# Side-chain swaps in an antibody Fv against a porin

The target is a porin from Neisseriales, possibly a single domain of it: MKHFAIALALAGLAGGAHAADYMFGAGNGTQQITRTPDGFGIGLNLDYLRDDHKGSAGGAGLEFALPLGPLTVAGGGKLMALSPDSGSATAALVGGRASFDVTPKIKLFGQAYYAPSSFASGSVNRVNDYAAGVRWNVVGPLSVEAGYRYFDIRRDNDSRSRKLADGAYLGAGLSF

The starting Fv, with VH and VL each numbered sequentially: VH: QITLKESGPTLVKPTQTLTLTCTVSGFSLTGYYIHWIRQPPGKALEWLGVIIGSDFTLYNAAFMSRLTITKDNSKNQVVLTMNNMDPVDTATYYCARTTHGGWYPDYWGQGTLVTVSS VL: DIQMTQSPSSLSASVGDRVTITCKASQDILMYLAWYQQKPGKAPKLLIYDASTRFTGVPDRFSGSGYGTDFTFTISSLQPEDIATYFCQQYLSVPLTFGQGTKLEIK

The predicted pose of the binder on its target:
């Protein structure tokens, strides 16, 4: 956990001068560490997610972000290494996100990524990765976040399918 | 110090094409959005459009059929082209900059009056 | 498009007076409103953004307030150098739109 969080932060700092949101979150037995690009153009997305009982997933991807005043839209893809307790797999997820600044310090956001079976290894039928929430830039670079994350690995045999996230979370992080 | 300066012709005949150049200094074009805004005599300012990357522009729908904005980062220049000028297009033309998230121009050029008449 | 209606269109006041200018949006723009000062023959200068935040270097006598559709710009104690036209601008959505301006004169 700590070494991955440090590596994620260092990778984010080394990955560019672009604005980004860094977050560590937890809720209902799930922990996550994310880097979400917020500047114009291509940016690095980093994503790590762990459930106390069902396993973990982690990966990196690229997003193209287009900030339009208070609205930002972005699309892209991420490669995920999936390590649920039902067996390892890999997947290429495609999707997008949007955010809206309700105030200079408060942002609403949503994202949806998925992988069809042709973008996933083994018996994985699909991967769904949805989130929505609110992020508050409290002071300086410090932010807090509350949201809902749904991360679902569906397999041909449904008894081997795993949800690594399906619930509310609280998080804290840095926004540059 | 941050500056923007508009240059180009001050008199244009009806139906001709207007070309204005915004030359910037004191900041990098890669970090900011450049807007074109005009003010007809005695009237409110009108937003014409913005260039938000080398390939990305948004235009006011009222002008988008006649309007092109281009950018040359190596020359620190943004160029406005407006076709088929009419006397109602007589105005002071400004370029102005914003950040990507705050679309309130913080620095403006001094403006150039363009008169459209025969 | 979002129309910005500003009042009054002109105003005369004495040095030291409190001056208030209003700006009304045709639809809810949250706090995405800026105020500018423009002196004759000069470019506009940004005074207030996000409805109430002073831009760097702007004197404390300038302030703004409001949320939604109704916004107020205030000069708490008018100074001789404040003669100018003042206007608002919304930036919730494109096209960016501006109030018609308030010409401020000193008696």
């Amino acid at each position: 956990m700590k070494h991955f969080a440090i590596a994620l932060a260092l990778a984010g700092l080394a990955g560019g001068a672009h604005a980004a949101d860094y977050m560590f979150g937890a809720g209902n037995g799930t922990q996550q560490i994310t880097r979400t690009p917020d500047g114009f153009g291509i940016g690095l997305n980093l994503d790590y997610l762990r459930d106390d009982h069902k396993g973990s997933a982690g990966g990196a991807g690229l997003e193209f972000a287009l900030p339009l005043g208070p609205l930002t839209v972005a699309g892209g893809g991420k490669l995920m290494a999936l390590s649920p307790d039902s067996g390892s797999a890999t997947a290429a997820l495609v999707g997008g996100r949007a955010s809206f600044d309700v105030t200079p310090k408060i942002k609403l956001f949503g994202q949806a990524y998925y992988a069809p079976s042709s973008f996933a290894s083994g018996s994985v039928n699909r991967v769904n990765d949805y989130a929505a929430g609110v992020r508050w830039n409290v002071v300086g670079p410090l932010s807090v976040e509350a949201g809902y994350r749904y991360f679902d690995i569906r397999r041909d045999n449904d008894s081997r399918s795993r949800k690594l996230a399906d619930g509310a979370y609280l998080g804290a992080g840095l926004s540059f | 110090q941050i500056t923007l300066k508009e240059s180009g012709p001050t008199l244009v005949k009806p139906t001709q094409t207007l070309t204005l150049t915004c030359t910037v200094s004191g900041f990098s074009l890669t970090g900011y959005y450049i807007h074109w805004i005009r003010q007809p005599p005695g009237k409110a300012l009108e937003w014409l459009g913005v260039i938000i990357g080398s390939d990305f522009t948004l235009y006011n729908a009222a002008f988008m059929s006649r309007l092109t904005i281009t950018k040359d980062n190596s020359k620190n220049q943004v160029v406005l082209t407006m076709n088929n000028m009419d006397p109602v297009d007589t105005a002071t033309y400004y370029c102005a900059r914003t950040t990507h998230g705050g679309w309130y121009p913080d620095y403006w050029g001094q403006g150039t009056l363009v008169t459209v008449s025969s | 498009d979002i129309q910005m209606t500003q009042s009054p269109s002109s105003l005369s006041a004495s040095v030291g007076d409190r001056v208030t200018i209003t700006c009304k949006a045709s639809q809810d723009i949250l706090m995405y409103l800026a105020w500018y000062q423009q002196k004759p023959g000069k470019a506009p200068k940004l005074l207030i953004y996000d409805a109430s935040t002073r831009f760097t270097g702007v004197p404390d006598r300038f302030s703004g307030s409001g949320y939604g559709t109704d916004f107020t710009f205030t000069i708490s104690s008018l100074q001789p150098e404040d003669i100018a036209t003042y206007f608002c601008q919304q930036y919730l959505s494109v096209p960016l739109t501006f109030g018609q301006g308030t010409k401020l004169e000193i008696k």

Every structure and effect here is computed, not measured, and rests on how a structure prediction model rates the interface.

## The CDR-L1 and CDR-H1 tyrosines

The first mutant, VL Y32D, is a far poorer predicted binder than the starting design, which remains the incumbent. The tyrosine lies against target P70 and D101 and hydrogen-bonds to the D101 backbone; with aspartate, the Fv has no reliable placement. A short carboxylate probably cannot supply the ring's surface or reach.

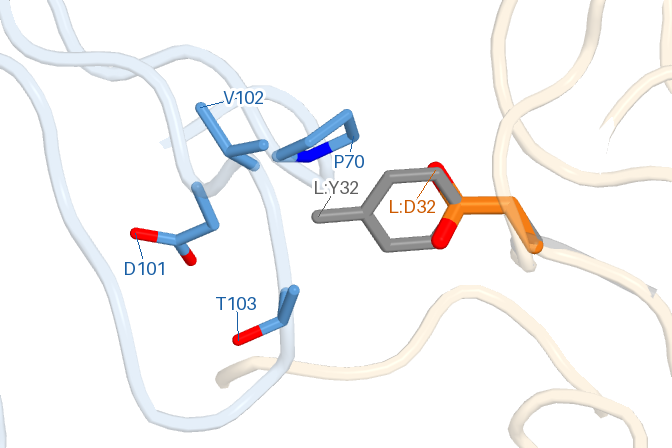
VL Y32D is overlaid on the earlier design's pose beside target P70, D101, V102 and T103, with the old side chain gray, the new one orange and target residues blue. Only one of the repeated predictions is pictured each time, with dashes for its possible hydrogen bonds; the text counts only contacts that most of the models share.

VH Y33M/VL D50V is expected to be a weaker binder. In the incumbent, VH Y33 hydrogen-bonds to the backbone of target P67, while VL D50 in CDR-L2 rests on target P104. Methionine lacks the tyrosine's hydroxyl and valine removes a charge, but the mutant's pose is uncertain and the loss cannot be divided between the swaps.

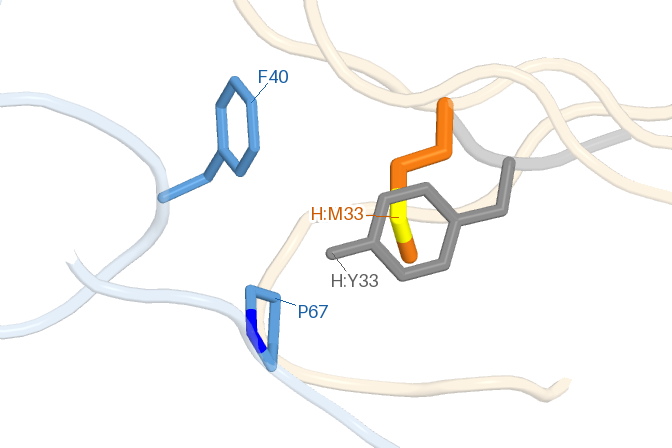
VH Y33M is shown with target F40 and P67.

Swapping that tyrosine alone, as VH Y33D, gives a much poorer predicted binder. No dependable complex emerges. Aspartate is short and, when charged, has no side-chain hydrogen to donate, so it is unlikely to reproduce the bond to the backbone of target P67.

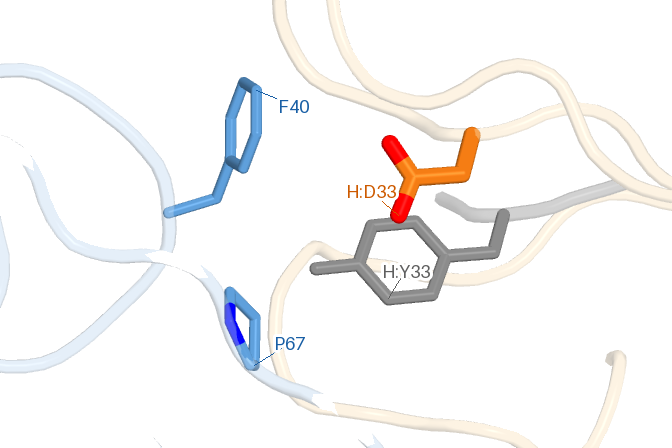
VH Y33D appears beside target F40 and P67.

With VH Y33S/VL M31V, the Fv is expected to be a far weaker binder. Serine keeps a hydroxyl but probably holds it too far from target P67. Valine shortens a CDR-L1 methionine that touches target V102, T103 and P104. The new contacts are unresolved, and this pair alone cannot show which swap is responsible.

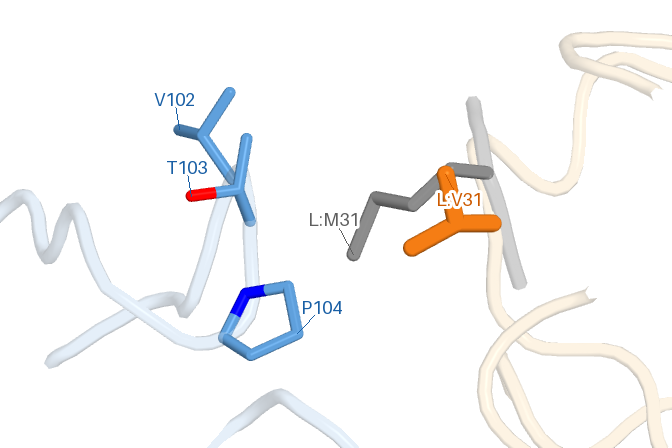
VL M31V is shown with target V102, T103 and P104.

## The margins of CDR-H2 and CDR-H3

VH S54G/T98S is a poorer predicted binder than the incumbent. Neither VH S54 in CDR-H2 nor VH T98 in CDR-H3 touches the target consistently, and the mutant cannot be placed with confidence, so contacts do not explain the result. Both swaps trim side chains, which might loosen the loops.

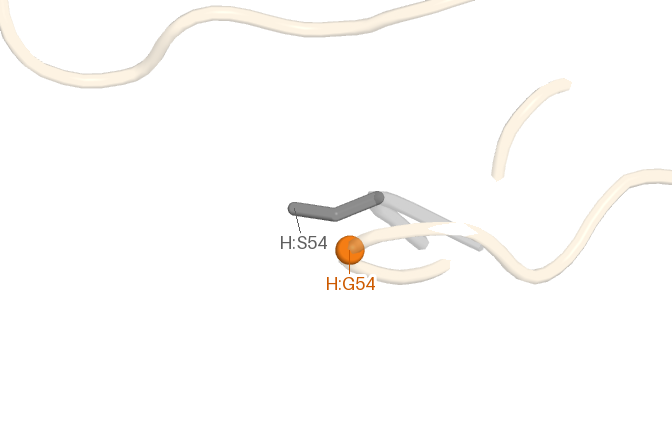
VH S54G is shown with no target residue near enough to draw.

## Where VL meets the target's D101 to P104 stretch

The single swap VL M31I is expected to make a weaker binder. Flexible methionine lies along target V102, T103 and P104, whereas the isoleucine mutant has no settled pose. The two side chains are similar in size and both hydrophobic, which suggests that shape matters here.

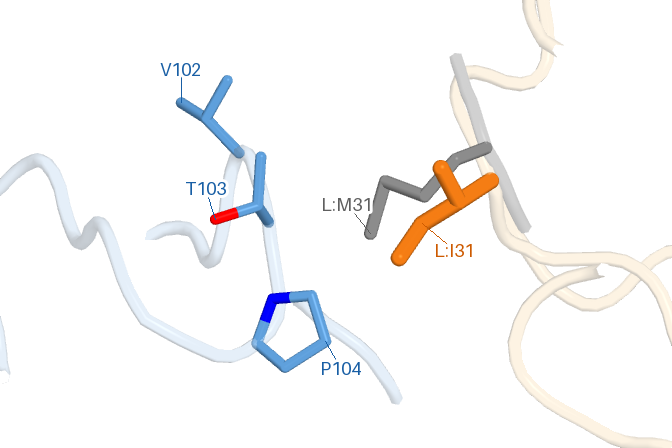
VL M31I appears next to target V102, T103 and P104.

VL Y32M yields a far poorer predicted binder. Methionine offers nonpolar surface, but no flat ring for target P70 and no hydroxyl for the backbone of target D101, and the modelled complex is unreliable. Taken with the aspartate mutant, this implies that avoiding a charge here is not enough.

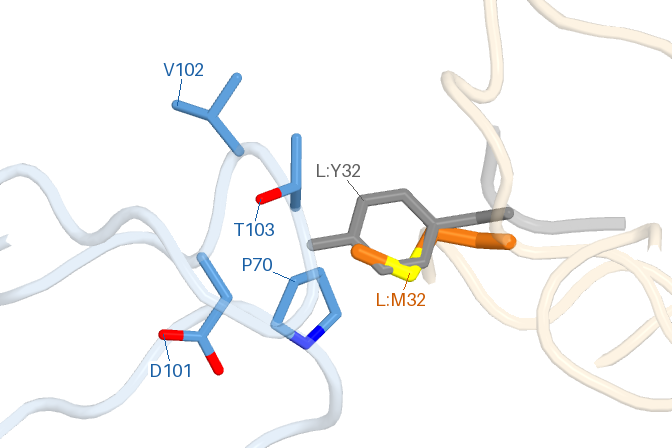
VL Y32M is shown with target P70, D101, V102 and T103.

In CDR-L2, VL D50I is expected to produce a much weaker binder. Aspartate sits against target P104, and although a hydrophobic group might seem a natural partner for proline, isoleucine leaves the docking uncertain. The site may prefer a small polar residue. That would fit the earlier mutant containing VL D50V, though its accompanying swap clouds the comparison.

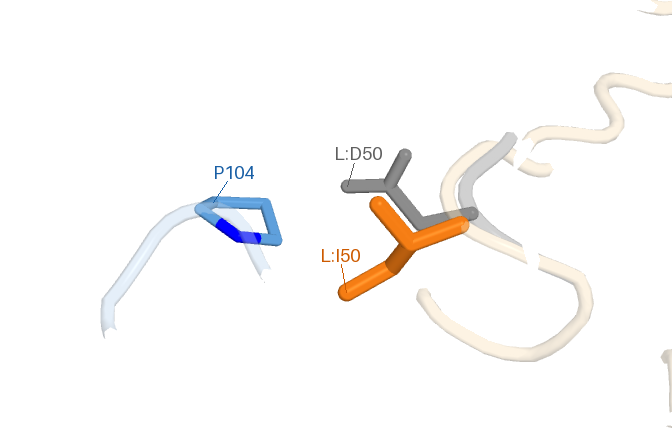
VL D50I appears beside target P104.

The mutant VL M31A is a far poorer predicted binder. No trustworthy pose shows where the alanine sits, but a lone methyl group probably covers too little of the patch that methionine meets, from target V102 to P104. The starting design is still the incumbent.

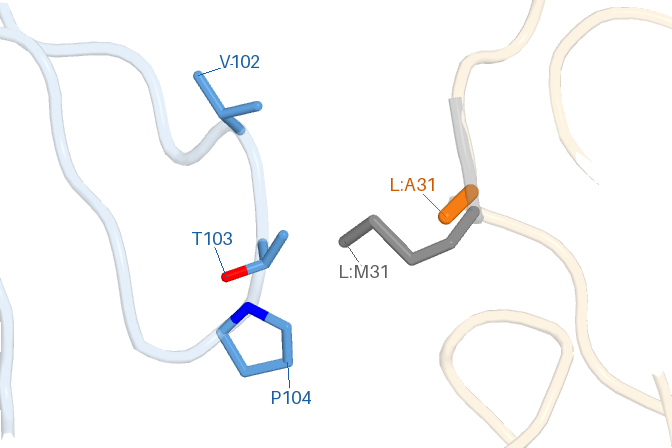
VL M31A is shown with target V102, T103 and P104.

## CDR-H3 and the CDR1 loops

VH G101N is expected to be a stronger binder, and it becomes the incumbent. Glycine at this CDR-H3 position only grazes target G69 and P70, while asparagine hydrogen-bonds to the G69 backbone. A target glycine leaves its main chain accessible, so the added bond is a plausible source of the gain. Elsewhere, VL M31 loses touch with target V102.

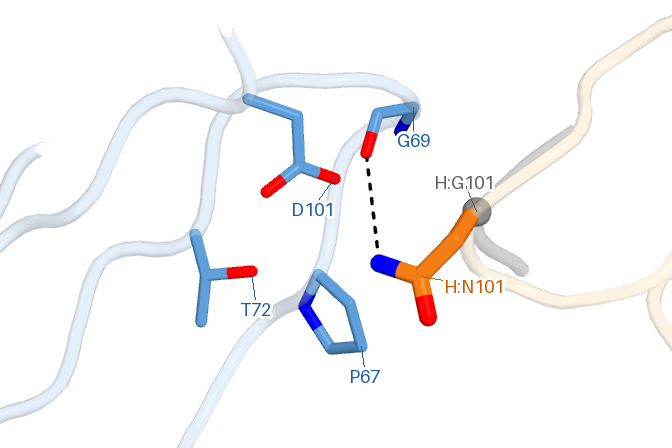
VH G101N is shown among target P67, G69, T72 and D101.

Adding VH S28D leaves a comparable predicted binder, and the swap is not kept. Neither serine nor aspartate at this CDR-H1 position makes a lasting contact with the target, so the new charge probably faces solvent.

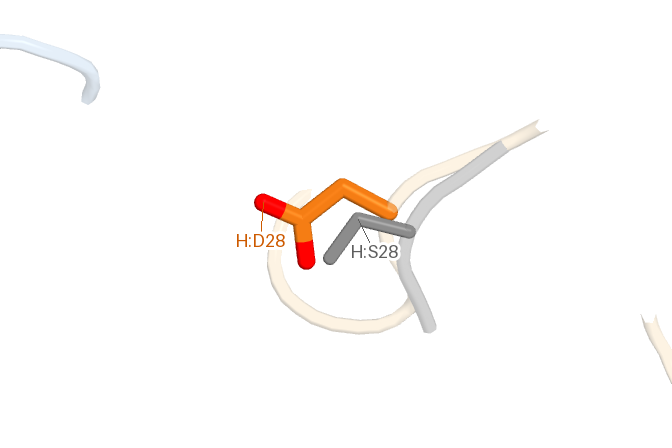
VH S28D appears without target residues, as none lies close enough to draw.

VL M31V, now made on the incumbent carrying VH N101, gives a better predicted binder and is carried forward. Methionine here touches target T103 and P104; valine touches only P104, and VH Y33 also loses a contact with target F40. These losses do not account for the gain. Perhaps compact valine fits where alanine is too small and isoleucine too bulky, although those swaps belong to a different background. The result also casts suspicion on the serine in VH Y33S/VL M31V.

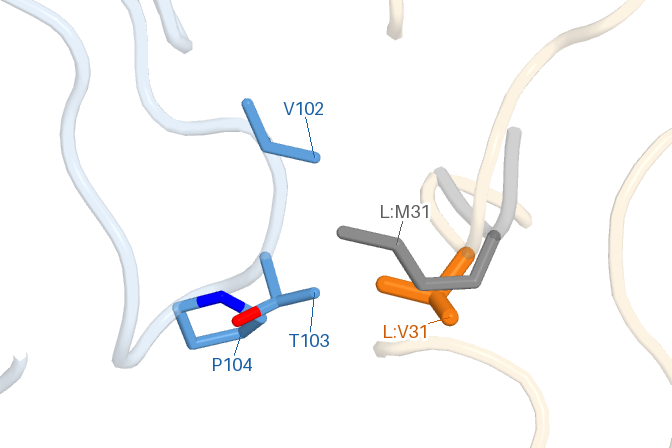
VL M31V appears alongside target V102, T103 and P104.

Back in CDR-H3, VH N101K is expected to be a stronger binder and takes over as the incumbent. The asparagine's bond to target G69 goes. In its place, lysine forms salt bridges with target D38 and D101 and lies against target P67, while VH Y33 regains target F40. Lysine's hydrocarbon stem and charged tip seem to suit a proline with acidic neighbors, apparently outweighing any repulsion from nearby target K107.

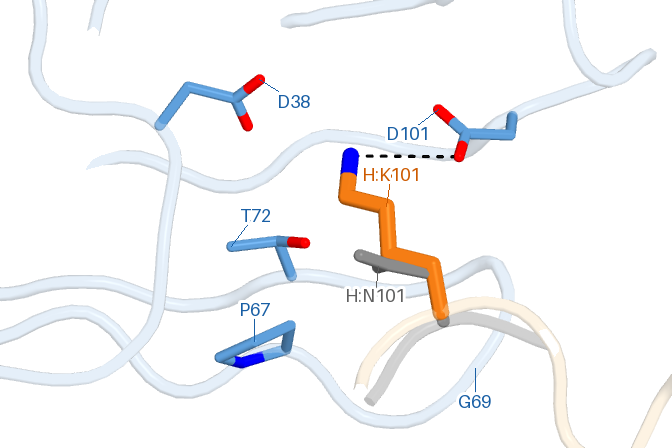
VH N101K is shown among target D38, P67, G69, T72 and D101.

## The target's hydrophobic strand and neighboring loops

The double mutant VH G53M/P105F is a better predicted binder, so both swaps join the incumbent. In CDR-H2, methionine reaches target F64, where glycine has no regular partner, and neighboring VH I52 gains a contact with target L68. At VH position 105 in CDR-H3, neither proline nor phenylalanine engages the target steadily. Wider coverage of the hydrophobic strand is an attractive explanation, but a change in CDR-H3 shape could also contribute, and neither swap is tested alone.

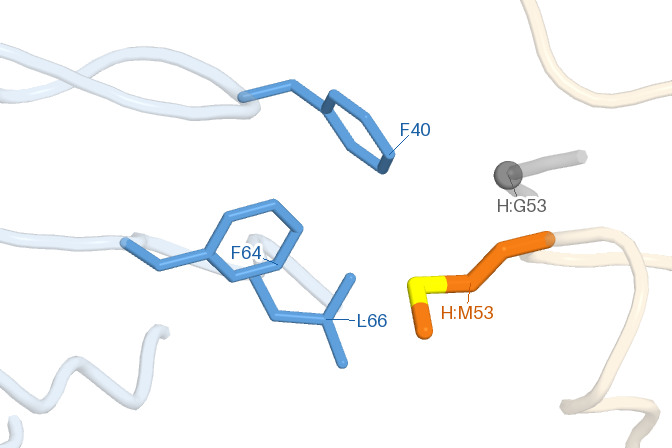
VH G53M is shown with target F40, F64 and L66.

On this incumbent, VH Y33S by itself is expected to make a far weaker binder. The tyrosine leans on target F40 and bonds to the backbone of target P67; with serine, no convincing pose remains. A hydroxyl alone appears insufficient, presumably because the ring both positions it and supplies packing surface.

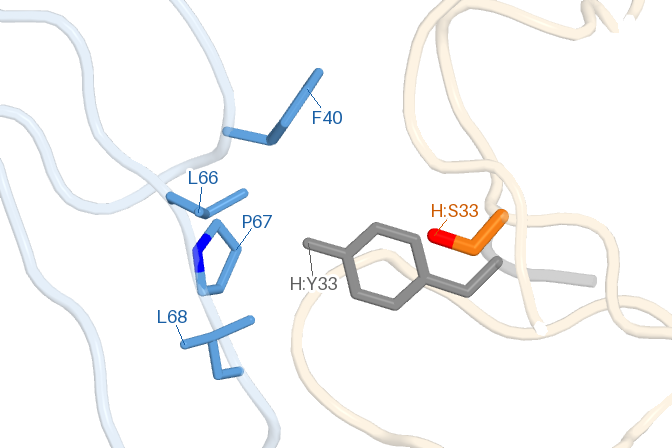
VH Y33S appears with target F40, L66, P67 and L68.

VL Y32N is a much poorer predicted binder than the incumbent. The tyrosine now rests on target P70 and T103 and still bonds to the backbone of target D101, whereas asparagine keeps no consistent contact. Its amide can form hydrogen bonds but is probably too short to span this gap.

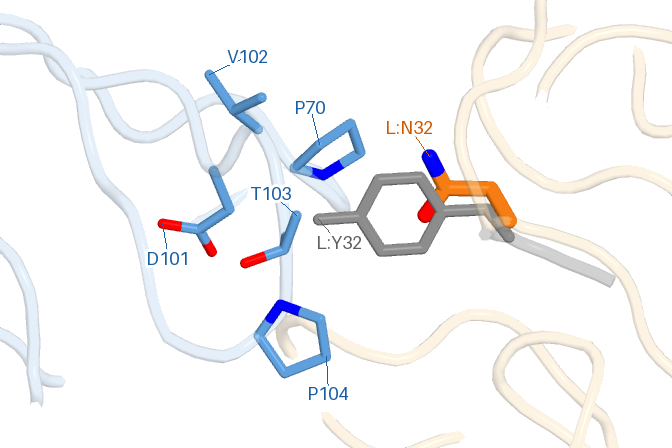
VL Y32N is shown with target P70, D101, V102, T103 and P104.

## The whole interface

The best design overall carries VH G53M/G101K/P105F and VL M31V. It is expected to be a far stronger binder than the start, and its interface is modelled with confidence.

Its sequence: VH: QITLKESGPTLVKPTQTLTLTCTVSGFSLTGYYIHWIRQPPGKALEWLGVIIMSDFTLYNAAFMSRLTITKDNSKNQVVLTMNNMDPVDTATYYCARTTHKGWYFDYWGQGTLVTVSS VL: DIQMTQSPSSLSASVGDRVTITCKASQDILVYLAWYQQKPGKAPKLLIYDASTRFTGVPDRFSGSGYGTDFTFTISSLQPEDIATYFCQQYLSVPLTFGQGTKLEIK

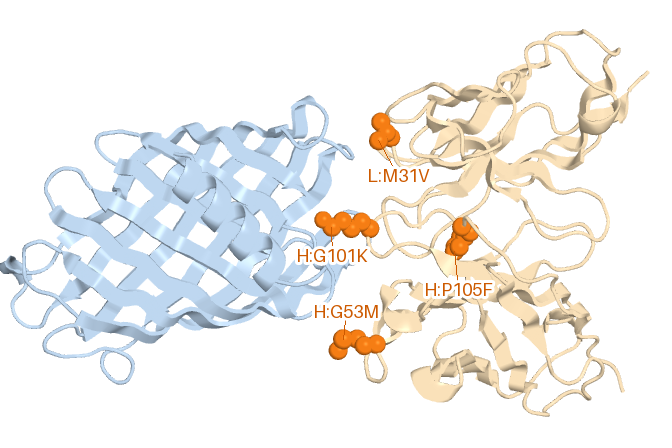
The final complex shows the target in pale blue and the binder in pale orange, with side chains that differ from the start as orange spheres.

The predictions favor tyrosine at both VH 33 and VL 32, where ring packing combines with hydrogen bonds to the target backbone at P67 and D101, respectively. Every mutant that replaces either tyrosine is a poorer predicted binder.

Along the target's hydrophobic strand, the favored design presents nonpolar side chains: VH M53 on target F64, VH I52 and F56 on target L66 and L68, and VH W103 on target L68 and G69. VH H100 meets target F40 and P67 and bonds backbone to backbone with target G69. Among these positions only VH 53 is varied, and only together with VH P105F. At VH 101, lysine is preferred to asparagine or glycine. In the final model it lies on target P67 and engages target D38 through a salt bridge and a bond to its backbone, though the bridge to target D101 is no longer seen.

On the VL side, the favored arrangement places L30 and L92 against target F100, with a compact valine at VL 31 and aspartate at VL 50 against target P104. Besides losing either tyrosine, the predictions argue against alanine or isoleucine at VL 31, a bulky hydrophobic residue such as isoleucine at VL 50, and the paired trimming of VH S54 and T98.